Mutating a nanobody against HypC

The target is the bacterial hydrogenase expression/formation protein HypC.

Target sequence: MCLAVPGKLIEKKENTGVVELMGVKREVSLILCPSASVNDYVLVHAGFVIDVVDEEAALATIKLLQELEEKNAEHHFAN

Starting nanobody, numbered sequentially along the chain: QVQLQESGGGLVQAGGSLRLSCAASGSTFGISAMGWYRQAPGKEREFVAAIADIRTANYADSVKGRFTISRDNAKNTVYLQMNSLKPEDTAVYYCAVYYEDNVLRPYWGQGTQVTVSS

Backbone model:
Amino acid sequence: MCLAVPGKLIEKKENTGVVELMGVKREVSLILCPSASVNDYVLVHAGFVIDVVDEEAALATIKLLQELEEKNAEHHFAN
Amino acid sequence: QVQLQESGGGLVQAGGSLRLSCAASGSTFGISAMGWYRQAPGKEREFVAAIADIRTANYADSVKGRFTISRDNAKNTVYLQMNSLKPEDTAVYYCAVYYEDNVLRPYWGQGTQVTVSS
């Protein structure tokens, strides 16, 4: 089971869209959450948007993920 | 290949109930969502309900409060409990199965007829 991951909905077309997290774009289905709008922060599970989340909470989670990515990059750079 | 076995369709009077089932077998790894669409004669196939493996669900406005979707993850089976049926619910109901590596195109069942008489 994949954990739900936050991201920003940057495109929407009928029942599909594109979510961006830390520069990575992923196509998603909106059939489980059709009320999501462009510029909303959303939770994605297994390719489906499952909820619209509070922007402040989403940004805090994204900041933590960015900090983890920066630590990983520092380790690869040291190699 | 996934194989979809639909059941539960039939003829029912308005106000009645039916329960649809769709069991997925074969290539079931990676199924992330299951759902139901319907198509009446001369109309486009329309969304009815879908449910994720984590049980988040959505319904078309026309069926909210009357239909309930559920799933048994161990059996890869999705159910649609249809209550308070109306003649406008008459359609062929199609099971849909979505894989997480291609959420844009479901695999379709062969469909089961639901007919609601007045």

All structures and binding changes here are computed predictions, not laboratory measurements.

Round 1 applies A52S+D101G to the starting binder, the first reference. In CDR2, A52 grazes target L32, while D101 in CDR3 has no steady partner. The pair yields a predicted binder equivalent to the reference, which stays. Serine remains at the margin and glycine makes no lasting contact. Binder L104 gains target S29 as binder I54 loses target I50, perhaps an even trade.

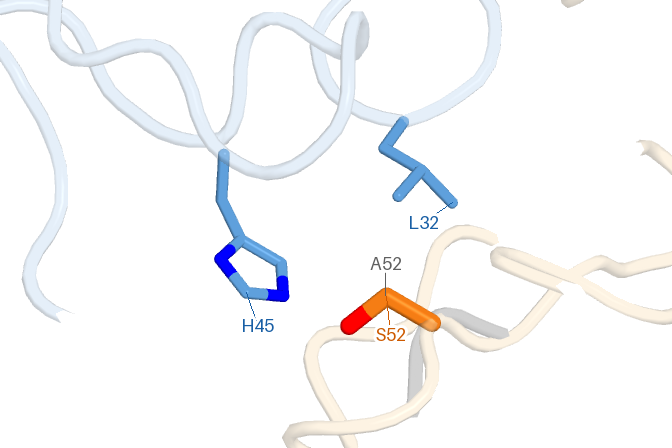
A52S beside target L32 and H45, with the old side chain gray, the new one orange and target residues blue. Only one of the repeated predictions is pictured each time, with dashes for its possible hydrogen bonds; the text follows the consensus of the predictions, so the two can differ.

Round 2 tests V103P in CDR3, where valine rests against target V28, S29, G47 and F48. The computed call is neutral, and the reference stands. Proline keeps G47 and F48, while neighboring binder L104 takes over V28 and S29, so the same surface seems to stay covered.

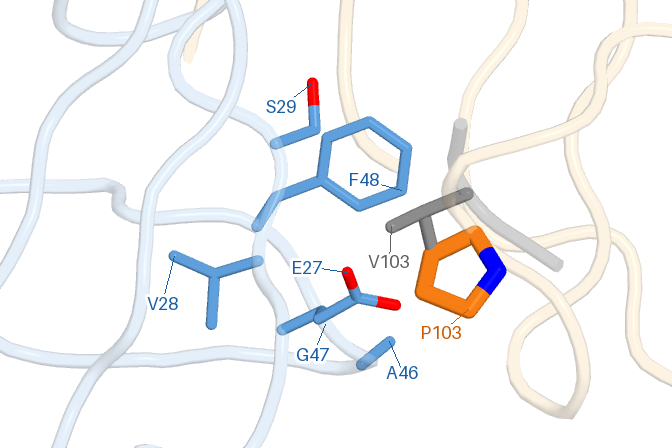
V103P with target V28, S29, G47 and F48.

Round 3 combines A52S+V103P, replacing the alanine near target L32 and the valine over target V28, S29, G47 and F48. Together they favorably shift predicted binding, and this design becomes the reference. The contacts repeat the rearrangement of round 2, and binder I54 again leaves target I50. Proline may stiffen the loop, but the contacts do not explain why two mutations from neutral rounds help in combination.

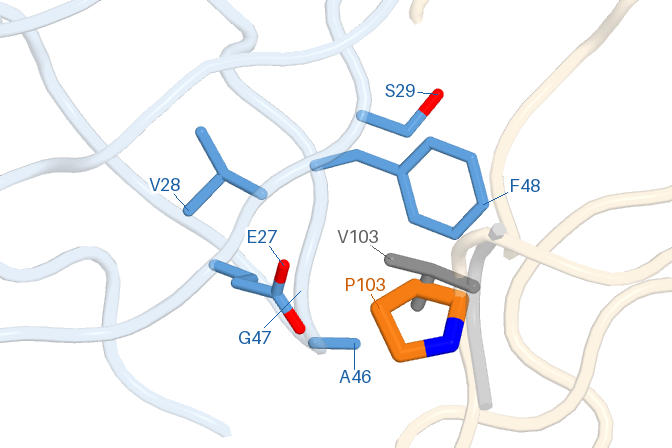
V103P amid target V28, S29, G47 and F48.

Round 4 introduces I54L+P103K+L104N. Binder I54 touches target H45, P103 meets target G47 and F48, and L104 lies across target T16, E27, V28 and S29. The change badly hurts predicted binding and is dropped. Leucine keeps H45 and lysine adds S29, but asparagine only skims T16 and S29. Losing the nonpolar cover of L104 is a plausible cause, though not an isolated one.

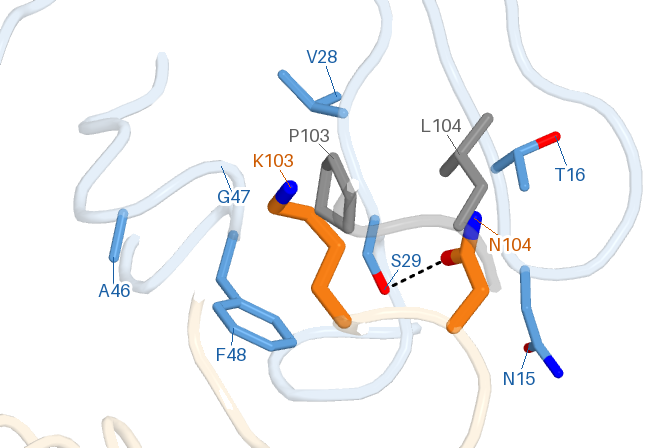
P103K and L104N near target T16, V28, S29, G47 and F48.

Round 5 makes A57S+Y98E. In CDR2, A57 brushes target L32, and in CDR3, Y98 leans on target I31 and F48. The result is a far looser predicted binder, with no reliable placement on the target. The likelier culprit is glutamate, which would put a charge against two hydrophobic side chains.

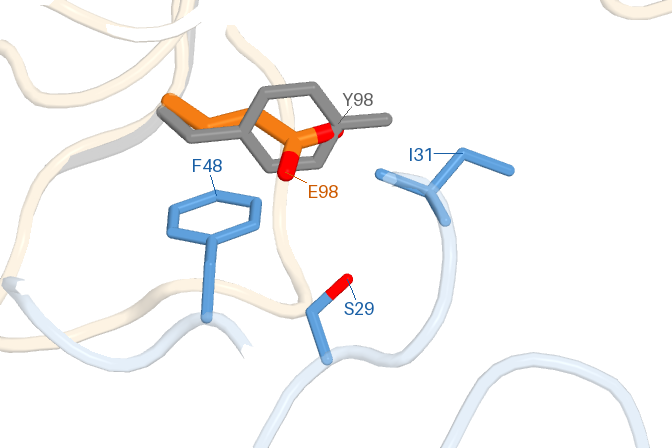
Y98E with target S29, I31 and F48.

Round 6 evaluates D53Y+I54L, where binder D53 hydrogen-bonds to target H45 and I54 sits against the same histidine. The computed call is strongly unfavorable, and the binding mode becomes uncertain. A bulky tyrosine probably cannot reproduce the short carboxylate's bond, although the leucine may share the blame.

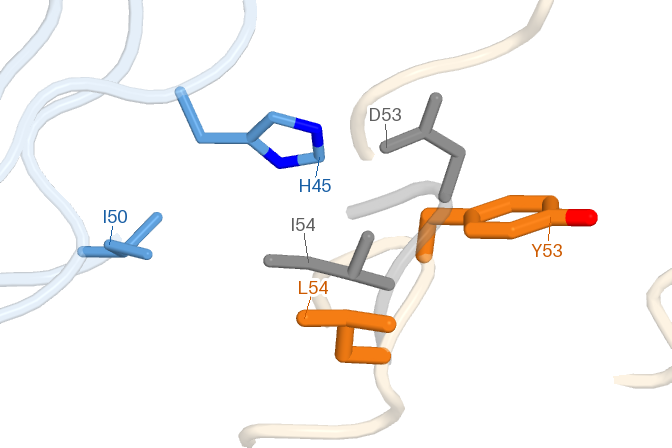
D53Y and I54L near target H45 and I50.

Round 7 tries I51A+Y98D+L104G. Binder I51 lies at the fringe of target L32, Y98 covers target I31 and F48, and L104 spans target T16, E27, V28 and S29. These mutations shift predicted binding sharply for the worse, leaving no dependable complex. All three remove hydrophobic bulk, and position 98 again receives an acid, so several causes are possible.

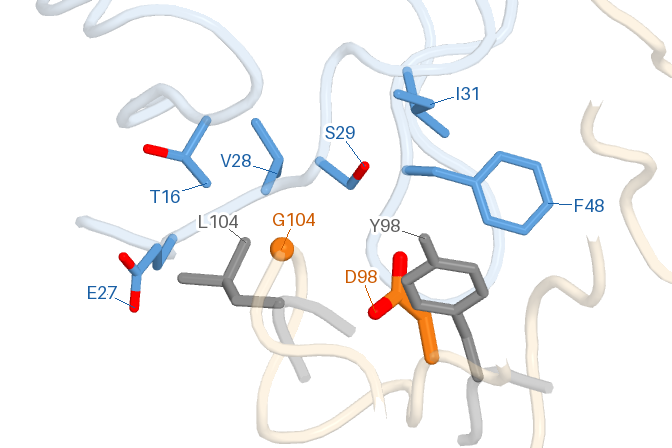
Y98D and L104G with target T16, E27, V28, S29, I31 and F48.

Round 8 brings S32T+I54T+T56F. Binder S32 in CDR1 contacts target F48, while I54 and T56 in CDR2 contact target H45 and I50, respectively. The change greatly hurts predicted binding, and no credible arrangement emerges. Larger side chains at 32 and 56 may crowd the interface, and threonine at 54 offers less nonpolar surface.

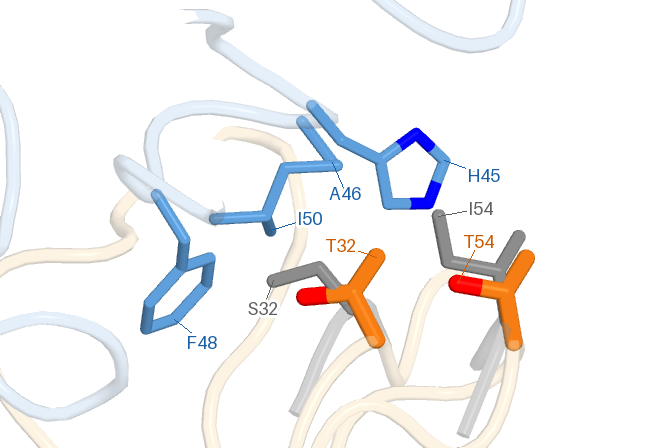
S32T and I54T near target H45, A46, F48 and I50.

Round 9 tests D101T, at a CDR3 position without a settled target contact. It yields a binder predicted to match the reference, which is retained. Threonine finds no partner either, suggesting that this side chain matters little in the current design.

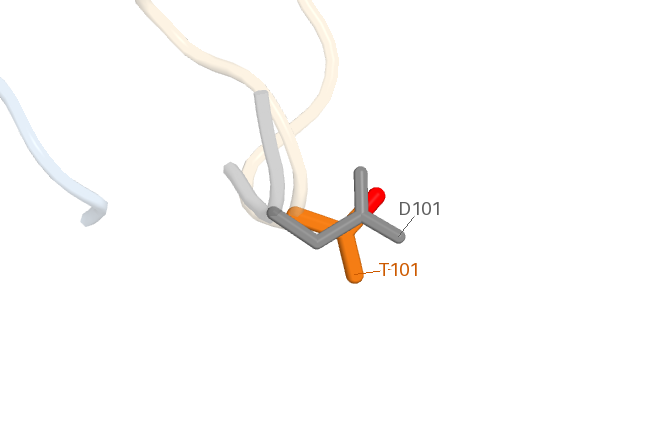
D101T, with no target residue close enough to draw.

Round 10 evaluates N58T in CDR2. The asparagine hydrogen-bonds to the backbone of target I31 and nestles against target L32 and P34. The computed call is strongly unfavorable. Threonine retains only L32, apparently being too short to replace the amide's bond or reach P34. Because the mutation stands alone, the loss can be assigned to this position.

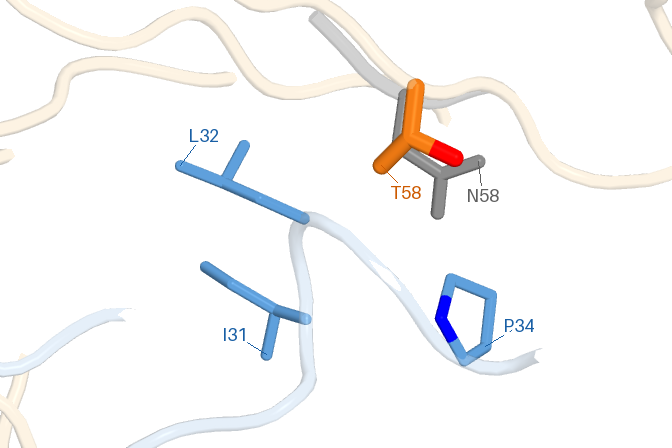
N58T with target I31, L32 and P34.

Round 11 places A33V in CDR1, where alanine touches target F48. It favorably shifts predicted binding and joins the reference. Valine keeps F48, while binder S32 eases away from that ring and binder L104 leaves target V28. With no new partner in evidence, the gain may come from valine's extra methyl groups filling the space beside F48.

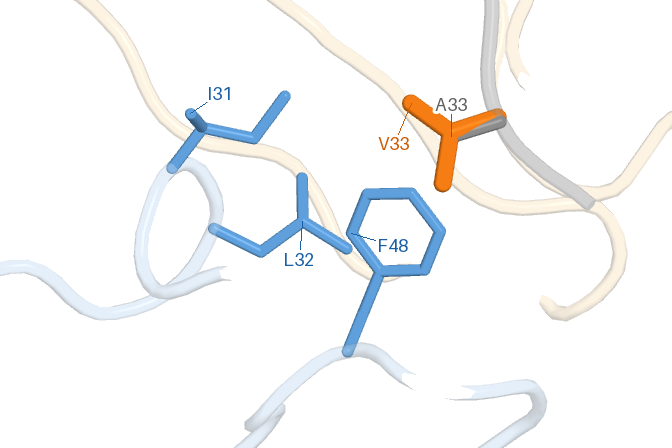
A33V with target I31, L32 and F48.

Round 12 makes I51L+I54R, with binder I51 just reaching target L32 and I54 against target H45. The change severely hurts predicted binding and is discarded. Leucine stays peripheral, while arginine keeps H45 and adds a hydrogen bond to the backbone of target C2. That bond may not repay the cost of confining a long, charged side chain, or the leucine may disturb the nanobody's own packing.

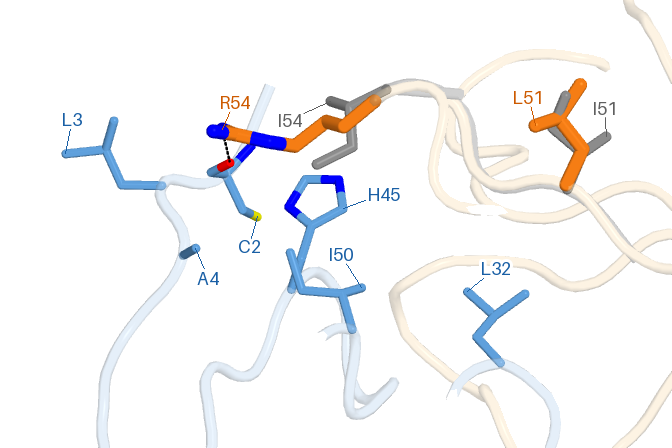
I51L and I54R near target C2, L32, H45 and I50.

Round 13 applies F29P+S32A+Y98W. In CDR1, F29 has no regular partner and S32 lightly meets target A46 and F48, while Y98 in CDR3 rests on target I31 and F48. The trio yields a tighter predicted binder and becomes the reference. Each new residue keeps its predecessor's contact pattern, but binder V33 now reaches target L32, and binder D101 settles against target A46 with a backbone-to-backbone hydrogen bond. Binder L104 gives up target S29. Tryptophan's broader ring plausibly suits the hydrophobic patch, though the credit belongs to the three together.

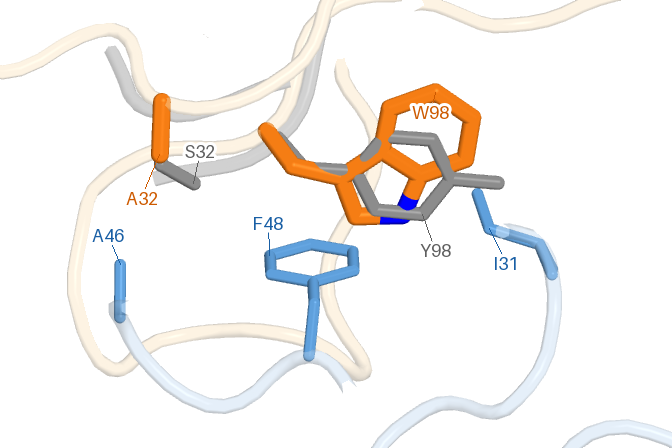
S32A and Y98W with target I31, A46 and F48.

Round 14 evaluates I54Y+W98F. Binder I54 now touches target M1 and H45, and W98 covers target I31 and F48. The computed call is unfavorable. Phenylalanine keeps both partners, but tyrosine loses H45 and only grazes M1. Binder V33 also loses target L32, and binder P103 loses target V28 and S29, which it reaches in the reference. Either a smaller ring at 98 or a poor fit at 54 could loosen the interface.

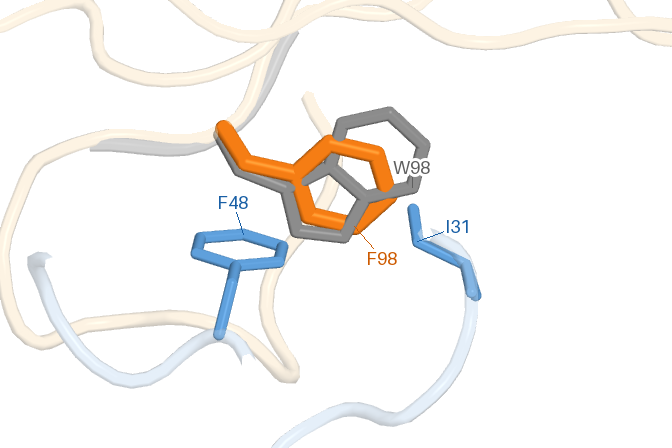
W98F with target I31 and F48.

Round 15 tries A32T+N58G. Binder A32 skirts target A46 and F48, and N58 holds the backbone of target I31 alongside L32 and P34. The pair shifts predicted binding steeply downward. Threonine presses on A46, but glycine loses the hydrogen bond and P34. Binder F47 and A50 meet target I31, while binder D101 and P103 shed contacts. As in round 10, losing the amide is the likely reason.

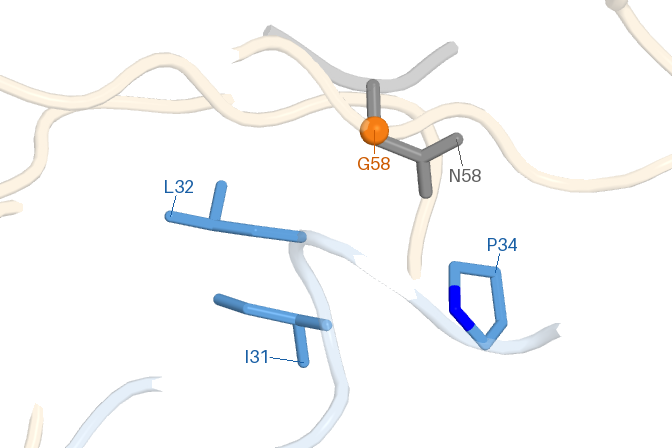
N58G with target I31, L32 and P34.

Round 16 introduces V33D+L104M, where binder V33 lies against target L32 and F48, and L104 against target T16 and E27. The change does great harm to predicted binding, and the complex can no longer be modelled with confidence. Methionine is a mild substitute for leucine, so suspicion falls on burying aspartate beside hydrophobic residues.

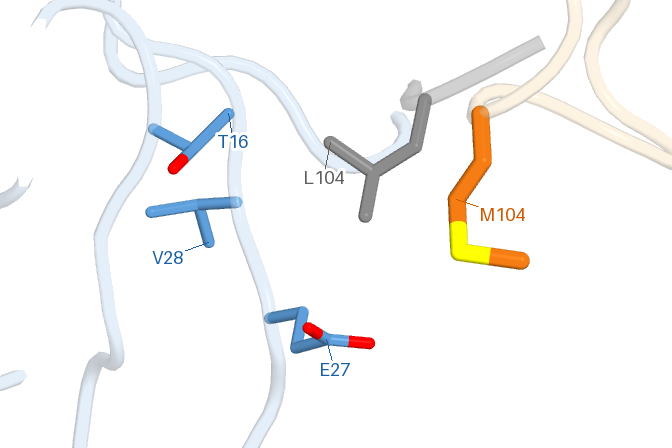
L104M, laid onto the reference's pose, near target T16, E27 and V28.

Round 17 applies Y99H+E100I+L104I in CDR3. Y99 brushes target A46 and F48, E100 rests on A46, and L104 meets target T16 and E27. The set yields a looser predicted binder, so the reference stays. Histidine has no steady contact, I100 keeps A46, and I104 adds target S29. However, binder D101 loses its contact and backbone bond with A46, and binder P103 loses target V28, suggesting that the loop sits less well.

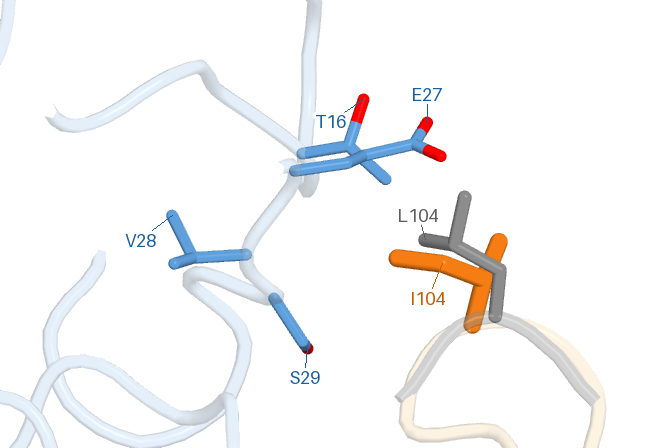
L104I with target T16, E27, V28 and S29.

The best design is that of round 13, carrying F29P+S32A+A33V+A52S+Y98W+V103P. It is predicted to bind far better than the start, with a confidently modelled interface.

Final sequence: QVQLQESGGGLVQAGGSLRLSCAASGSTPGIAVMGWYRQAPGKEREFVAAISDIRTANYADSVKGRFTISRDNAKNTVYLQMNSLKPEDTAVYYCAVWYEDNPLRPYWGQGTQVTVSS

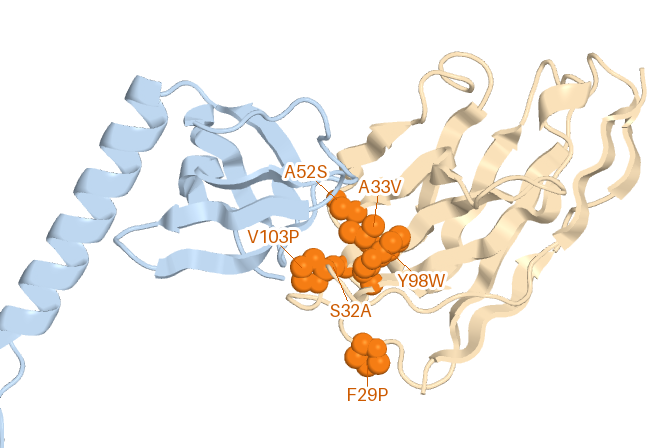
The final complex, with the target pale blue, the binder pale orange and the side chains that differ from the start as orange spheres.

The predictions favor a binder that covers target I31, L32 and F48 with hydrophobic side chains, here valine at 33 and a large aromatic at 98. Around that center, they favor asparagine at binder 58 for its bond to the target I31 backbone, and keeping aspartate at 53 and isoleucine at 54 against target H45, with threonine at 56 on target I50. In CDR3, the preferred design has proline at 103 over target V28, S29, G47 and F48, leucine at 104 on target T16 and E27, and a backbone that hydrogen-bonds to target A46.

The predictions disfavor shortening binder N58. On the less direct evidence of combined mutations, they also disfavor acids at binder 33 or 98, bulky rings at 53, 54 or 56, and small or polar residues at 104.